# Designing a minibinder against a Dyadobacter response regulator

The target is a response regulator receiver domain-containing protein from Dyadobacter.

Target sequence: MNNNILLIDDDPDDHEIFEFALGLAYPTATCEHSYNCQDAAEKIKKRLFPLPENIFLDFNMPMMELPKCLFAIHEALGVDHADIVILTGFAKADLPNFNAFGVVKVISKPSTIELLAEEIQDVVGYKARA

Starting binder sequence: SEALARELVAVEAERDRIRAAAAEAVAWIKREYPGRSPEEIRDLEEFLEEFAERMGEYRLERWLRDQQ

Predicted structure:
Amino acid sequence: MNNNILLIDDDPDDHEIFEFALGLAYPTATCEHSYNCQDAAEKIKKRLFPLPENIFLDFNMPMMELPKCLFAIHEALGVDHADIVILTGFAKADLPNFNAFGVVKVISKPSTIELLAEEIQDVVGYKARA
Amino acid sequence: SEALARELVAVEAERDRIRAAAAEAVAWIKREYPGRSPEEIRDLEEFLEEFAERMGEYRLERWLRDQQ
């Protein structure tokens, strides 16, 4: 099973936290990191790493910019597919429904690494948990 | 062919779903940021229409690839 994950987050500390949580959830998974959507789209378009099955996007941009980010990712993927998951500090009820833009889930950032690992397991490996 | 005709209908339905979601997002932005200029809103609406068009194109291209 291919467990390639891309994290889009502009904070290097968040990358370390995510890597640790991912190691708890799926020690054999690979994770690529990008600091913003443009960087991520460039890397995907150039196929600089195996295409991710899941893209985690830390939402810390103005709402008007989120559709542009999602579009850039889809332009880079072209005919290929990845499940997009938004990580947010906001309550989920305040966001518009982005399912039609390819977002399969919105996760409120948990307060602990263990809770983050559980959220990653719920999204990435629900098919592989048996 | 009938399979192609059905897929073209599905492509347009996907575009319509994206357009509906785009309209909801724009309405949300207008409520939360009422000081946005009409030009900014129009530019976003135009961008989201392009998004819908391109997503439909990728769906059709994927379907055609899978037929070969």
């Amino acid at each position: 099973m291919n467990n390639n994950i891309l994290l889009i987050d502009d904070d290097p500390d968040d990358h370390e936290i995510f890597e640790f949580a991912l190691g708890l959830a799926y020690p054999t998974a690979t994770c690529e990191h990008s600091y913003n959507c443009q960087d991520a789209a460039e890397k995907i378009k150039k196929r600089l790493f195996p295409l991710p099955e899941n893209i985690f996007l830390d939402f810390n941009m103005p709402m008007m910019e989120l559709p542009k980010c999602l579009f850039a990712i889809h332009e880079a993927l072209g005919v290929d597919h990845a499940d997009i998951v938004i990580l947010t500090g906001f309550a989920k009820a305040d966001l518009p429904n982005f399912n039609a833009f390819g977002v399969v889930k919105v996760i409120s950032k948990p307060s602990t690494i263990e809770l983050l690992a559980e959220e990653i397991q719920d999204v990435v490996g629900y098919k592989a948990r048996a | 062919s009938e399979a192609l005709a059905r897929e073209l209908v599905a492509v347009e339905a996907e575009r319509d779903r994206i357009r509906a979601a785009a309209a909801e997002a724009v309405a949300w932005i207008k409520r939360e940021y009422p000081g946005r200029s009409p030009e900014e809103i129009r530019d976003l609406e135009e961008f989201l229409e392009e998004f819908a068009e391109r997503m439909g194109e990728y769906r059709l291209e994927r379907w055609l690839r899978d037929q070969q």

All structures and outcomes described here are computed predictions, and none has been checked by experiment.

## The edges of the interface and its nonpolar middle

The first design makes the binder mutations R17→E/E61→A and is predicted to be neutral. Binder position 17 only grazes target A100 with either charge, and shortening E61 loosens its contact with target V79. Neither side chain seems to contribute much. The starting sequence remains the reference, meaning the best design so far, on which the next is built and against which it is judged.

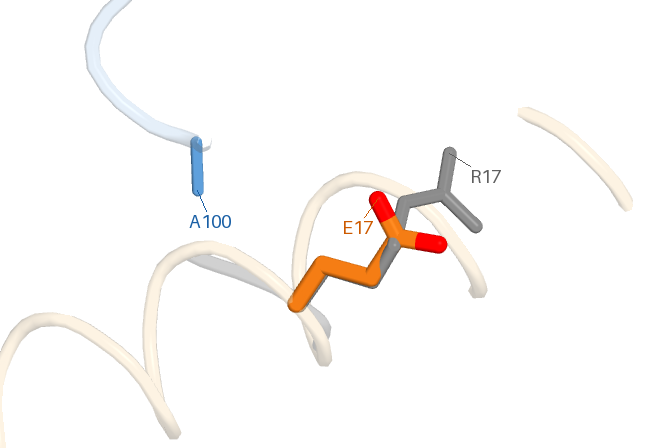
R17→E beside target A100, with the old side chain in gray, the new one in orange and the target in blue. Throughout, dashed lines are the polar contacts of just the one model drawn; the discussion ignores those that don't recur across predictions.

A25→V/L48→F ranks higher and becomes the reference. The valine keeps alanine's contact with target P96 and also reaches target F98, while the phenylalanine lies against target P67 and F101, as leucine does. Binder L44 loses touch with target M64. Larger nonpolar side chains plausibly fill this hydrophobic surface better, but the gain cannot be assigned to either mutation alone.

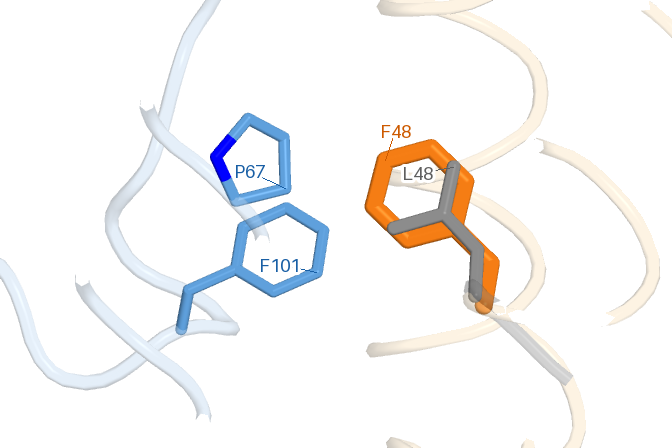
L48→F with target P67 and F101.

## The binder's loop and second helix

R36→F/R65→Q is predicted to be strongly deleterious. In the binder's loop, phenylalanine rests on target M64 just as arginine does. Near the end of helix 2, glutamine gives up the salt bridge from R65 to target D80 and only brushes target V79. Losing that charge pair is a likely cost, although the loop mutation may contribute too.

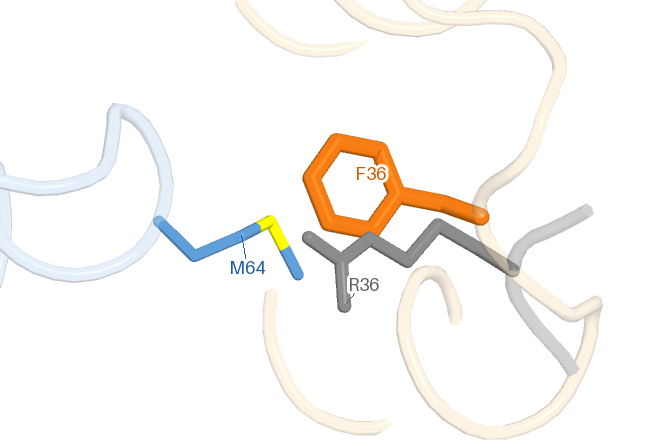
R36→F next to target M64.

With F51→L/Y58→V, the design ranks lower. Leucine retains the contacts of F51 with target L70, F71 and F101 but no longer reaches target H74. Valine still meets target G78, yet loses the tyrosine's hydrogen bond and packing with target E75. Both replacements are smaller, and they probably leave this face of the target less well covered.

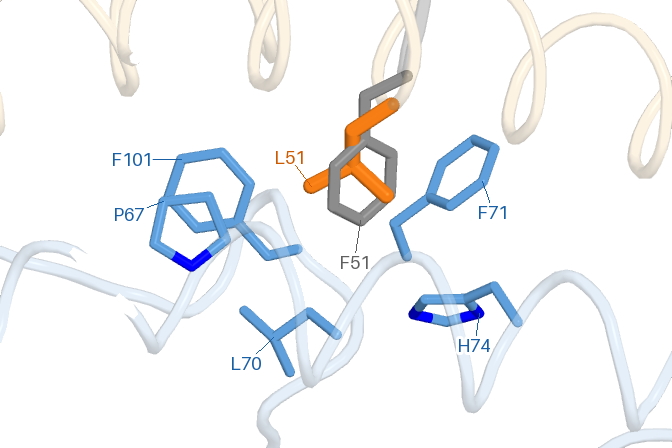
F51→L among target P67, L70, F71, H74 and F101.

The single mutation F47→Y is predicted to be deleterious. Binder F47, on helix 2, lies across target P67, K68 and F71. Tyrosine gains a hydrogen bond to the backbone of K68 but leaves P67, and other contacts disappear, including binder I18 with target F101 and binder F51 with target L70. Accommodating the hydroxyl seems to disturb more packing than its hydrogen bond repays.

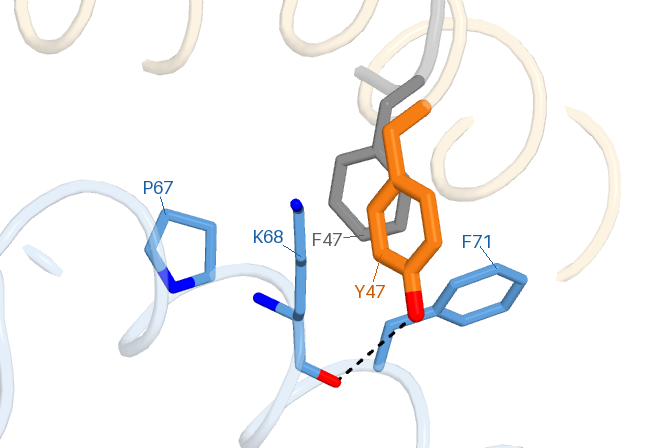
F47→Y with target P67, K68 and F71.

F47→Y/E50→D ranks far lower than the reference. The tyrosine again leaves target P67, this time without a backbone hydrogen bond, while aspartate touches target F71 as glutamate does. Because F47→Y alone costs less, the shorter acid appears to add a penalty in this setting, perhaps by holding its charge awkwardly near the aromatic ring.

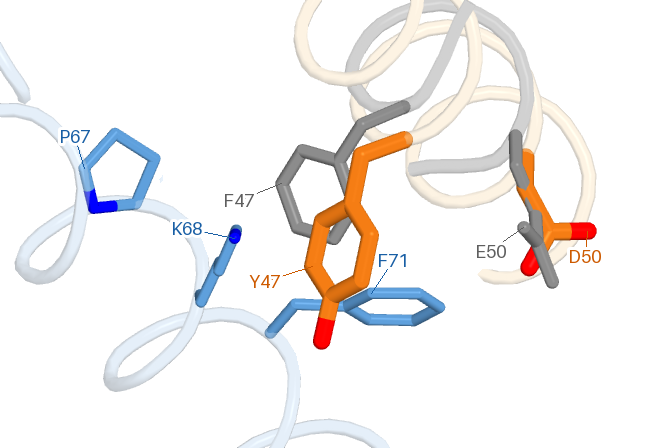
F47→Y/E50→D with target P67, K68 and F71.

## Around target E75, D80 and F101

A22→M/Y58→R is predicted to be strongly deleterious. On helix 1, methionine makes a real contact with target F101 where alanine hardly reaches, but binder I18 loses its own contact with that ring. Arginine replaces the tyrosine's hydrogen bond to target E75 with a salt bridge. New contacts need not improve a design: here the methionine may simply displace a neighbor, and the flexible arginine may be a poor substitute for a ring.

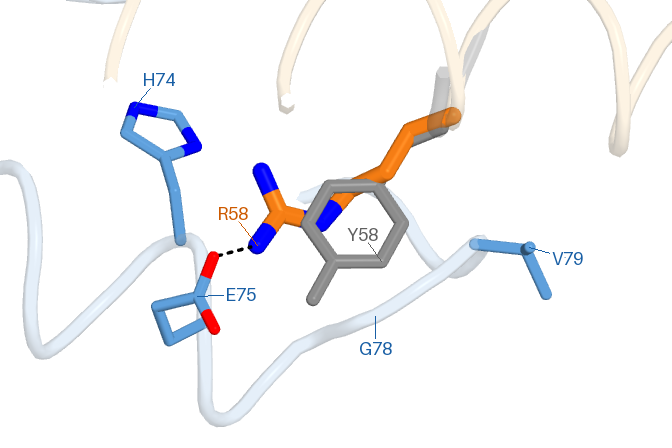
Y58→R with target H74, E75, G78 and V79.

The design carrying A21→V/R65→K ranks lower. Valine, on helix 1, adds target A100 to the existing contact with target F101. Lysine preserves the positive charge at binder position 65 but does not form the salt bridge with target D80. This suggests that arginine's reach and shape matter as well as its charge, though a cost from the bulkier valine cannot be excluded.

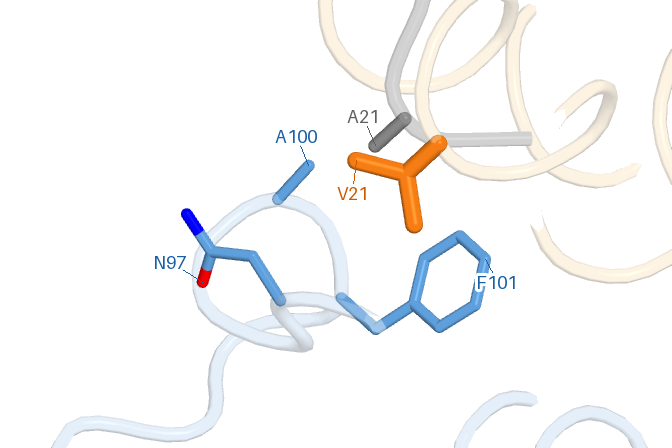
A21→V near target N97, A100 and F101.

For F48→R/R65→S, the prediction is strongly deleterious. The binder cannot be placed reliably on the target, so there are no new contacts to interpret. The old ones suggest a cause: a charged group replaces the ring that sits against nonpolar target P67 and F101, and serine cannot supply a salt bridge to target D80.

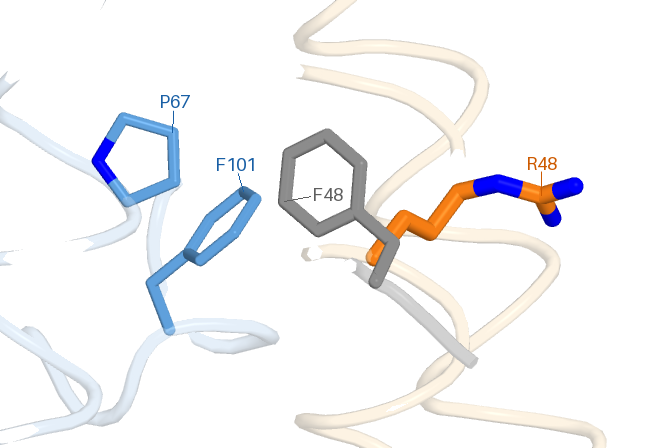
F48→R with target P67 and F101.

A22→D/R36→F ranks far lower. Locally little changes, since aspartate stays at the fringe of target F101 and phenylalanine keeps the loop's contact with target M64. Elsewhere, binder I18 and A21 both come away from target F101, and binder F51 from target L70. A carboxylate may be unwelcome beside this hydrophobic patch, but R36→F has now appeared in two large declines and is also suspect.

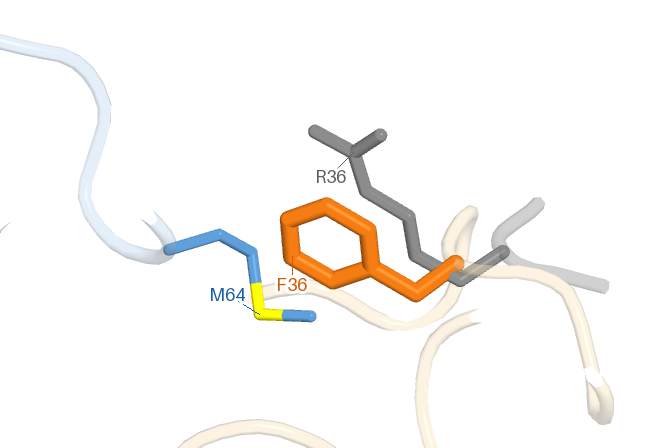
R36→F beside target M64.

I18→S/Y58→R is predicted to be deleterious. Isoleucine on helix 1 covers target A100 and F101, which the small, polar serine scarcely reaches. Arginine again forms a salt bridge with target E75, and binder R65 gains a hydrogen bond to the backbone of target V79. These polar gains apparently do not make up for removing the isoleucine, the tyrosine or both.

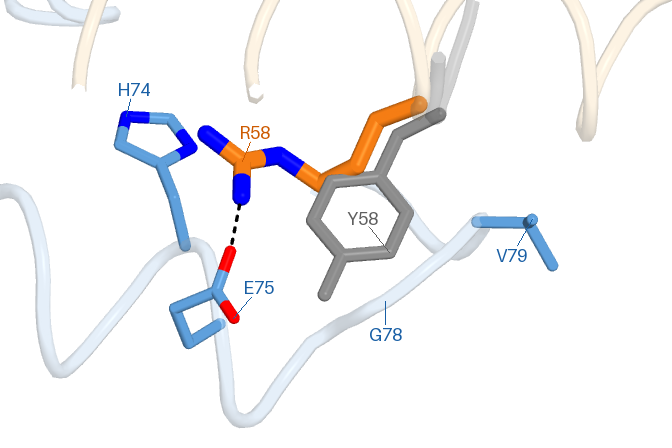
Y58→R among target H74, E75, G78 and V79.

## Along target F71 and the flanking loops

E50→Y/E61→L is predicted to be beneficial, and both mutations join V25 and F48 in the new reference. Tyrosine meets target F71 as glutamate does, and binder position 61 only skims target V79 before and after. The contacts therefore do not explain the gain. An aromatic partner may suit F71 better, or removing negative charge may help near the acidic target residues E75 and D80.

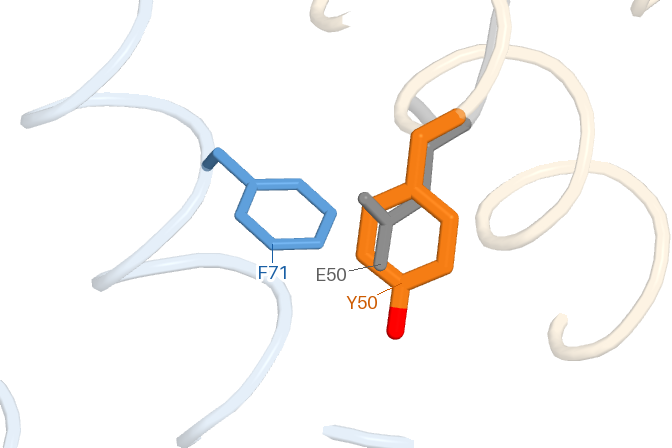
E50→Y against target F71.

Against this reference, W28→G/Y58→K ranks lower. The tryptophan on helix 1 spans target M63 and P96 and hydrogen bonds to the backbone of target D94. Glycine makes no lasting contact and generally favors helices less. Lysine trades the tyrosine's interactions with target E75 for hydrogen bonds to the backbone of target H74 and G78. The loss of either ring could account for the decline.

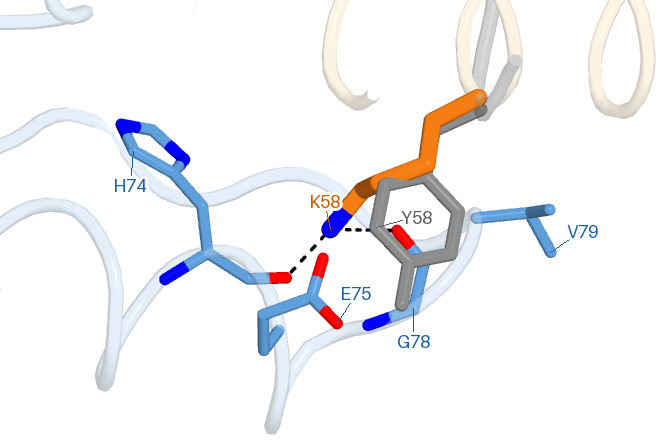
Y58→K with target H74, E75, G78 and V79.

F47→L is predicted to be neutral and is not kept. Leucine reaches the same target residues as phenylalanine: P67, K68 and F71. Taken with the earlier tyrosine result, this suggests that binder position 47 needs a nonpolar side chain that stays against P67, and that an aromatic ring is optional.

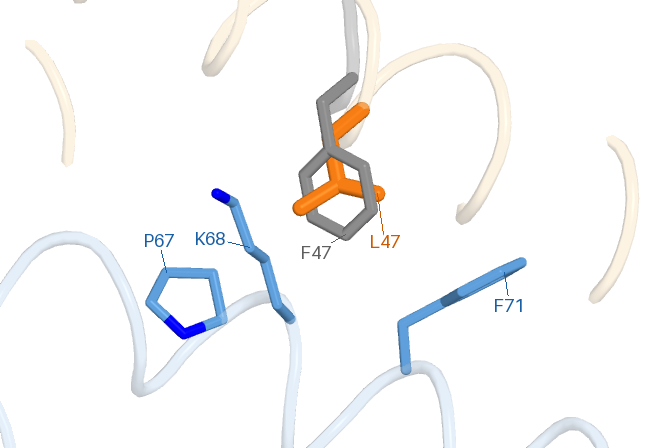
F47→L across target P67, K68 and F71.

A22→M/R65→M ranks far lower. As before, binder M22 engages target F101 while binder I18 loses it. Binder M65 leans on target V79 instead of pairing with target D80, and the hydrogen bond from binder R62 to the V79 backbone also goes. Added hydrophobic contact seems a poor exchange for these interactions, though the two mutations cannot be separated.

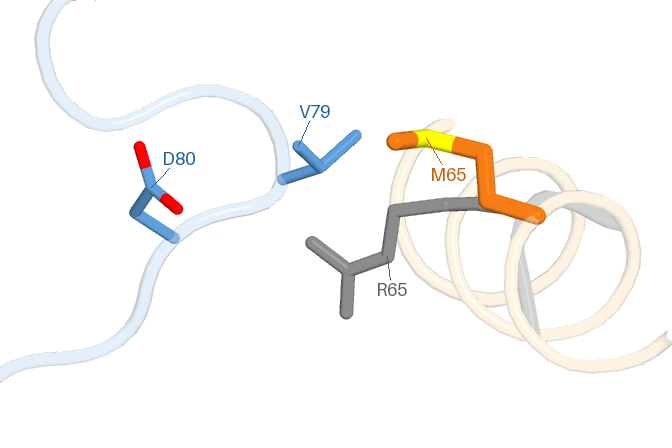
R65→M near target V79 and D80.

## The rim at target A100

R17→F/I18→F is predicted to be deleterious. Binder F17 sits more closely on target A100 than arginine does, and binder F18 keeps the isoleucine's contacts with target A100 and F101. No lost contact explains the result. One possibility is that adjacent rings are too bulky to fit well at this edge.

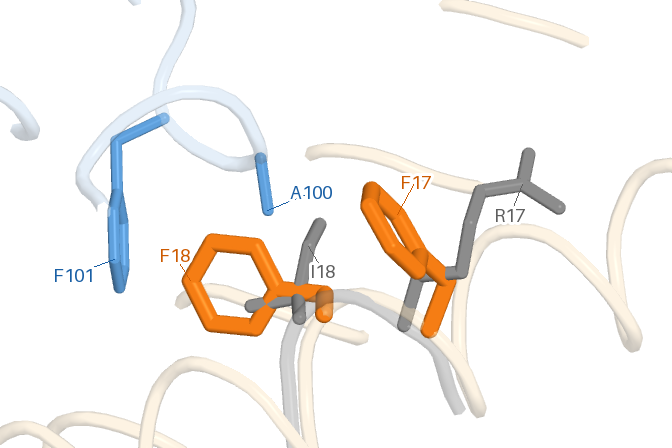
R17→F/I18→F with target A100 and F101.

R17→I ranks about level with the reference, which stays unchanged. Like arginine and the earlier glutamate, isoleucine makes only glancing contact with target A100. Such different side chains giving similar outcomes suggests that binder position 17 lies largely outside the working interface.

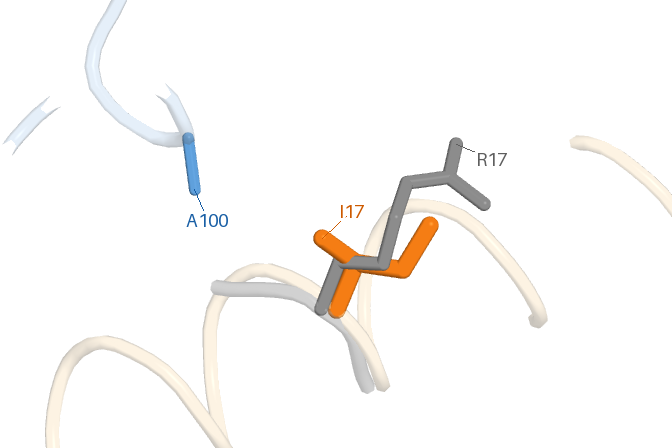
R17→I beside target A100.

## From target F71 to M63

The pair F48→L/Y50→R is predicted to be neutral and is not carried forward. Leucine holds the contacts with target P67 and F101, while arginine largely withdraws from target F71. Unless the two effects cancel, neither ring is essential. The earlier gains may therefore owe more to binder V25 and to replacing the glutamates than to these aromatic side chains.

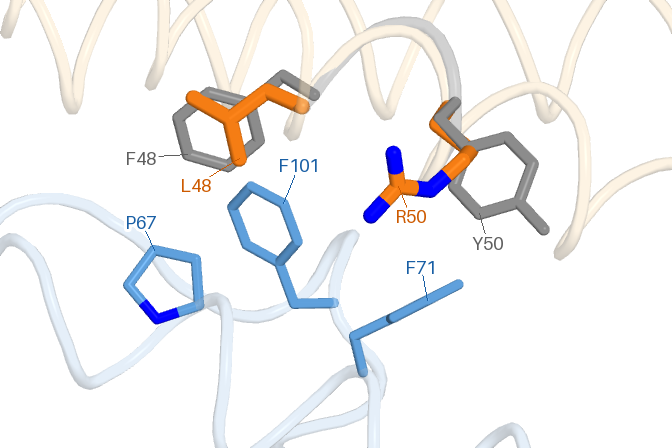
F48→L/Y50→R with target P67, F71 and F101.

Y33→E ranks higher and becomes the reference. Tyrosine in the binder's loop has no persistent contact with the target, whereas glutamate hydrogen bonds to the backbone of target M63. Binder V25 also gains contacts with target M63 and F101, and binder E40 with target M64. The benefit belongs to this one mutation, plausibly because its carboxylate accepts a bond from a backbone amide and settles the surrounding surfaces together.

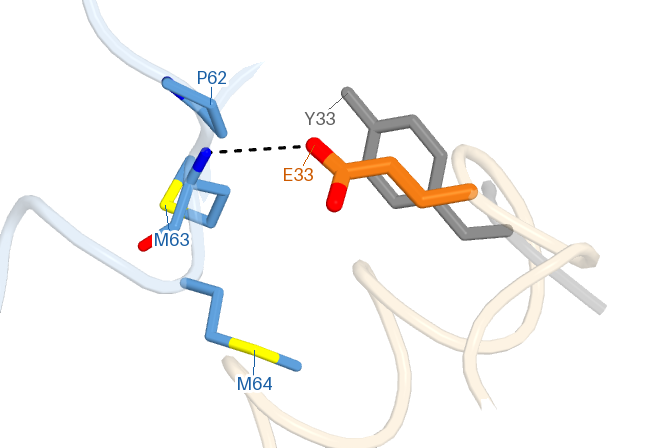
Y33→E with target P62, M63 and M64.

## The interface as a whole

The best design carries A25→V/Y33→E/L48→F/E50→Y/E61→L. It ranks far higher than the starting binder, and its interface is predicted with confidence.

Final binder sequence: SEALARELVAVEAERDRIRAAAAEVVAWIKREEPGRSPEEIRDLEEFFEYFAERMGEYRLLRWLRDQQ

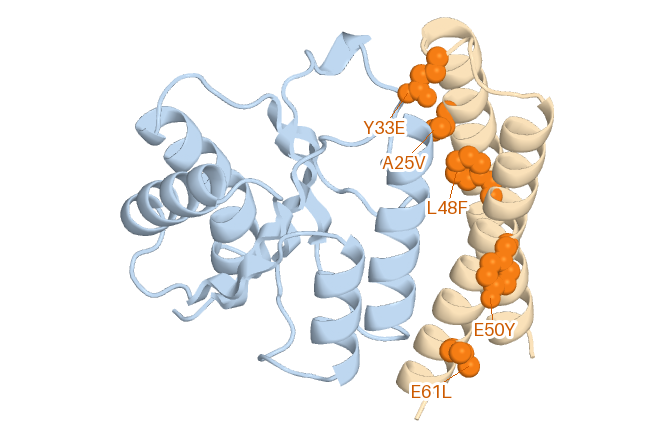
The final complex, with the target in pale blue, the binder in pale orange and the side chains that differ from the start as orange spheres.

The predictions favor a well-fitted hydrophobic center. On helix 1, binder I18, A21, V25, W28 and I29 cover target A100, F101, P96, M63 and M64, with aliphatic side chains accompanying one large tryptophan. On helix 2, binder F47, F48 and F51 cover target P67, F71, H74 and F101. Phenylalanine or leucine appears acceptable at binder positions 47 and 48, while phenylalanine remains the best-supported choice at 51.

Around that center, the predictions favor specific polar partners: binder E33 for the backbone of target M63, binder R54 and Y58 for target E75, and binder R65 for target D80. Every design that replaces Y58 or R65 ranks lower, although each also carries a second mutation. Binder positions 17 and 61 look more permissive, and position 50 seems best without an acid.

The changes to avoid, on these predictions, are tyrosine at binder position 47 and, less certainly because they come from paired mutations, a charge at 48, methionine or aspartate at 22, phenylalanine at 36, and replacement of I18 or W28. An extra contact is expected to help most when it leaves the existing packing and polar anchors in place.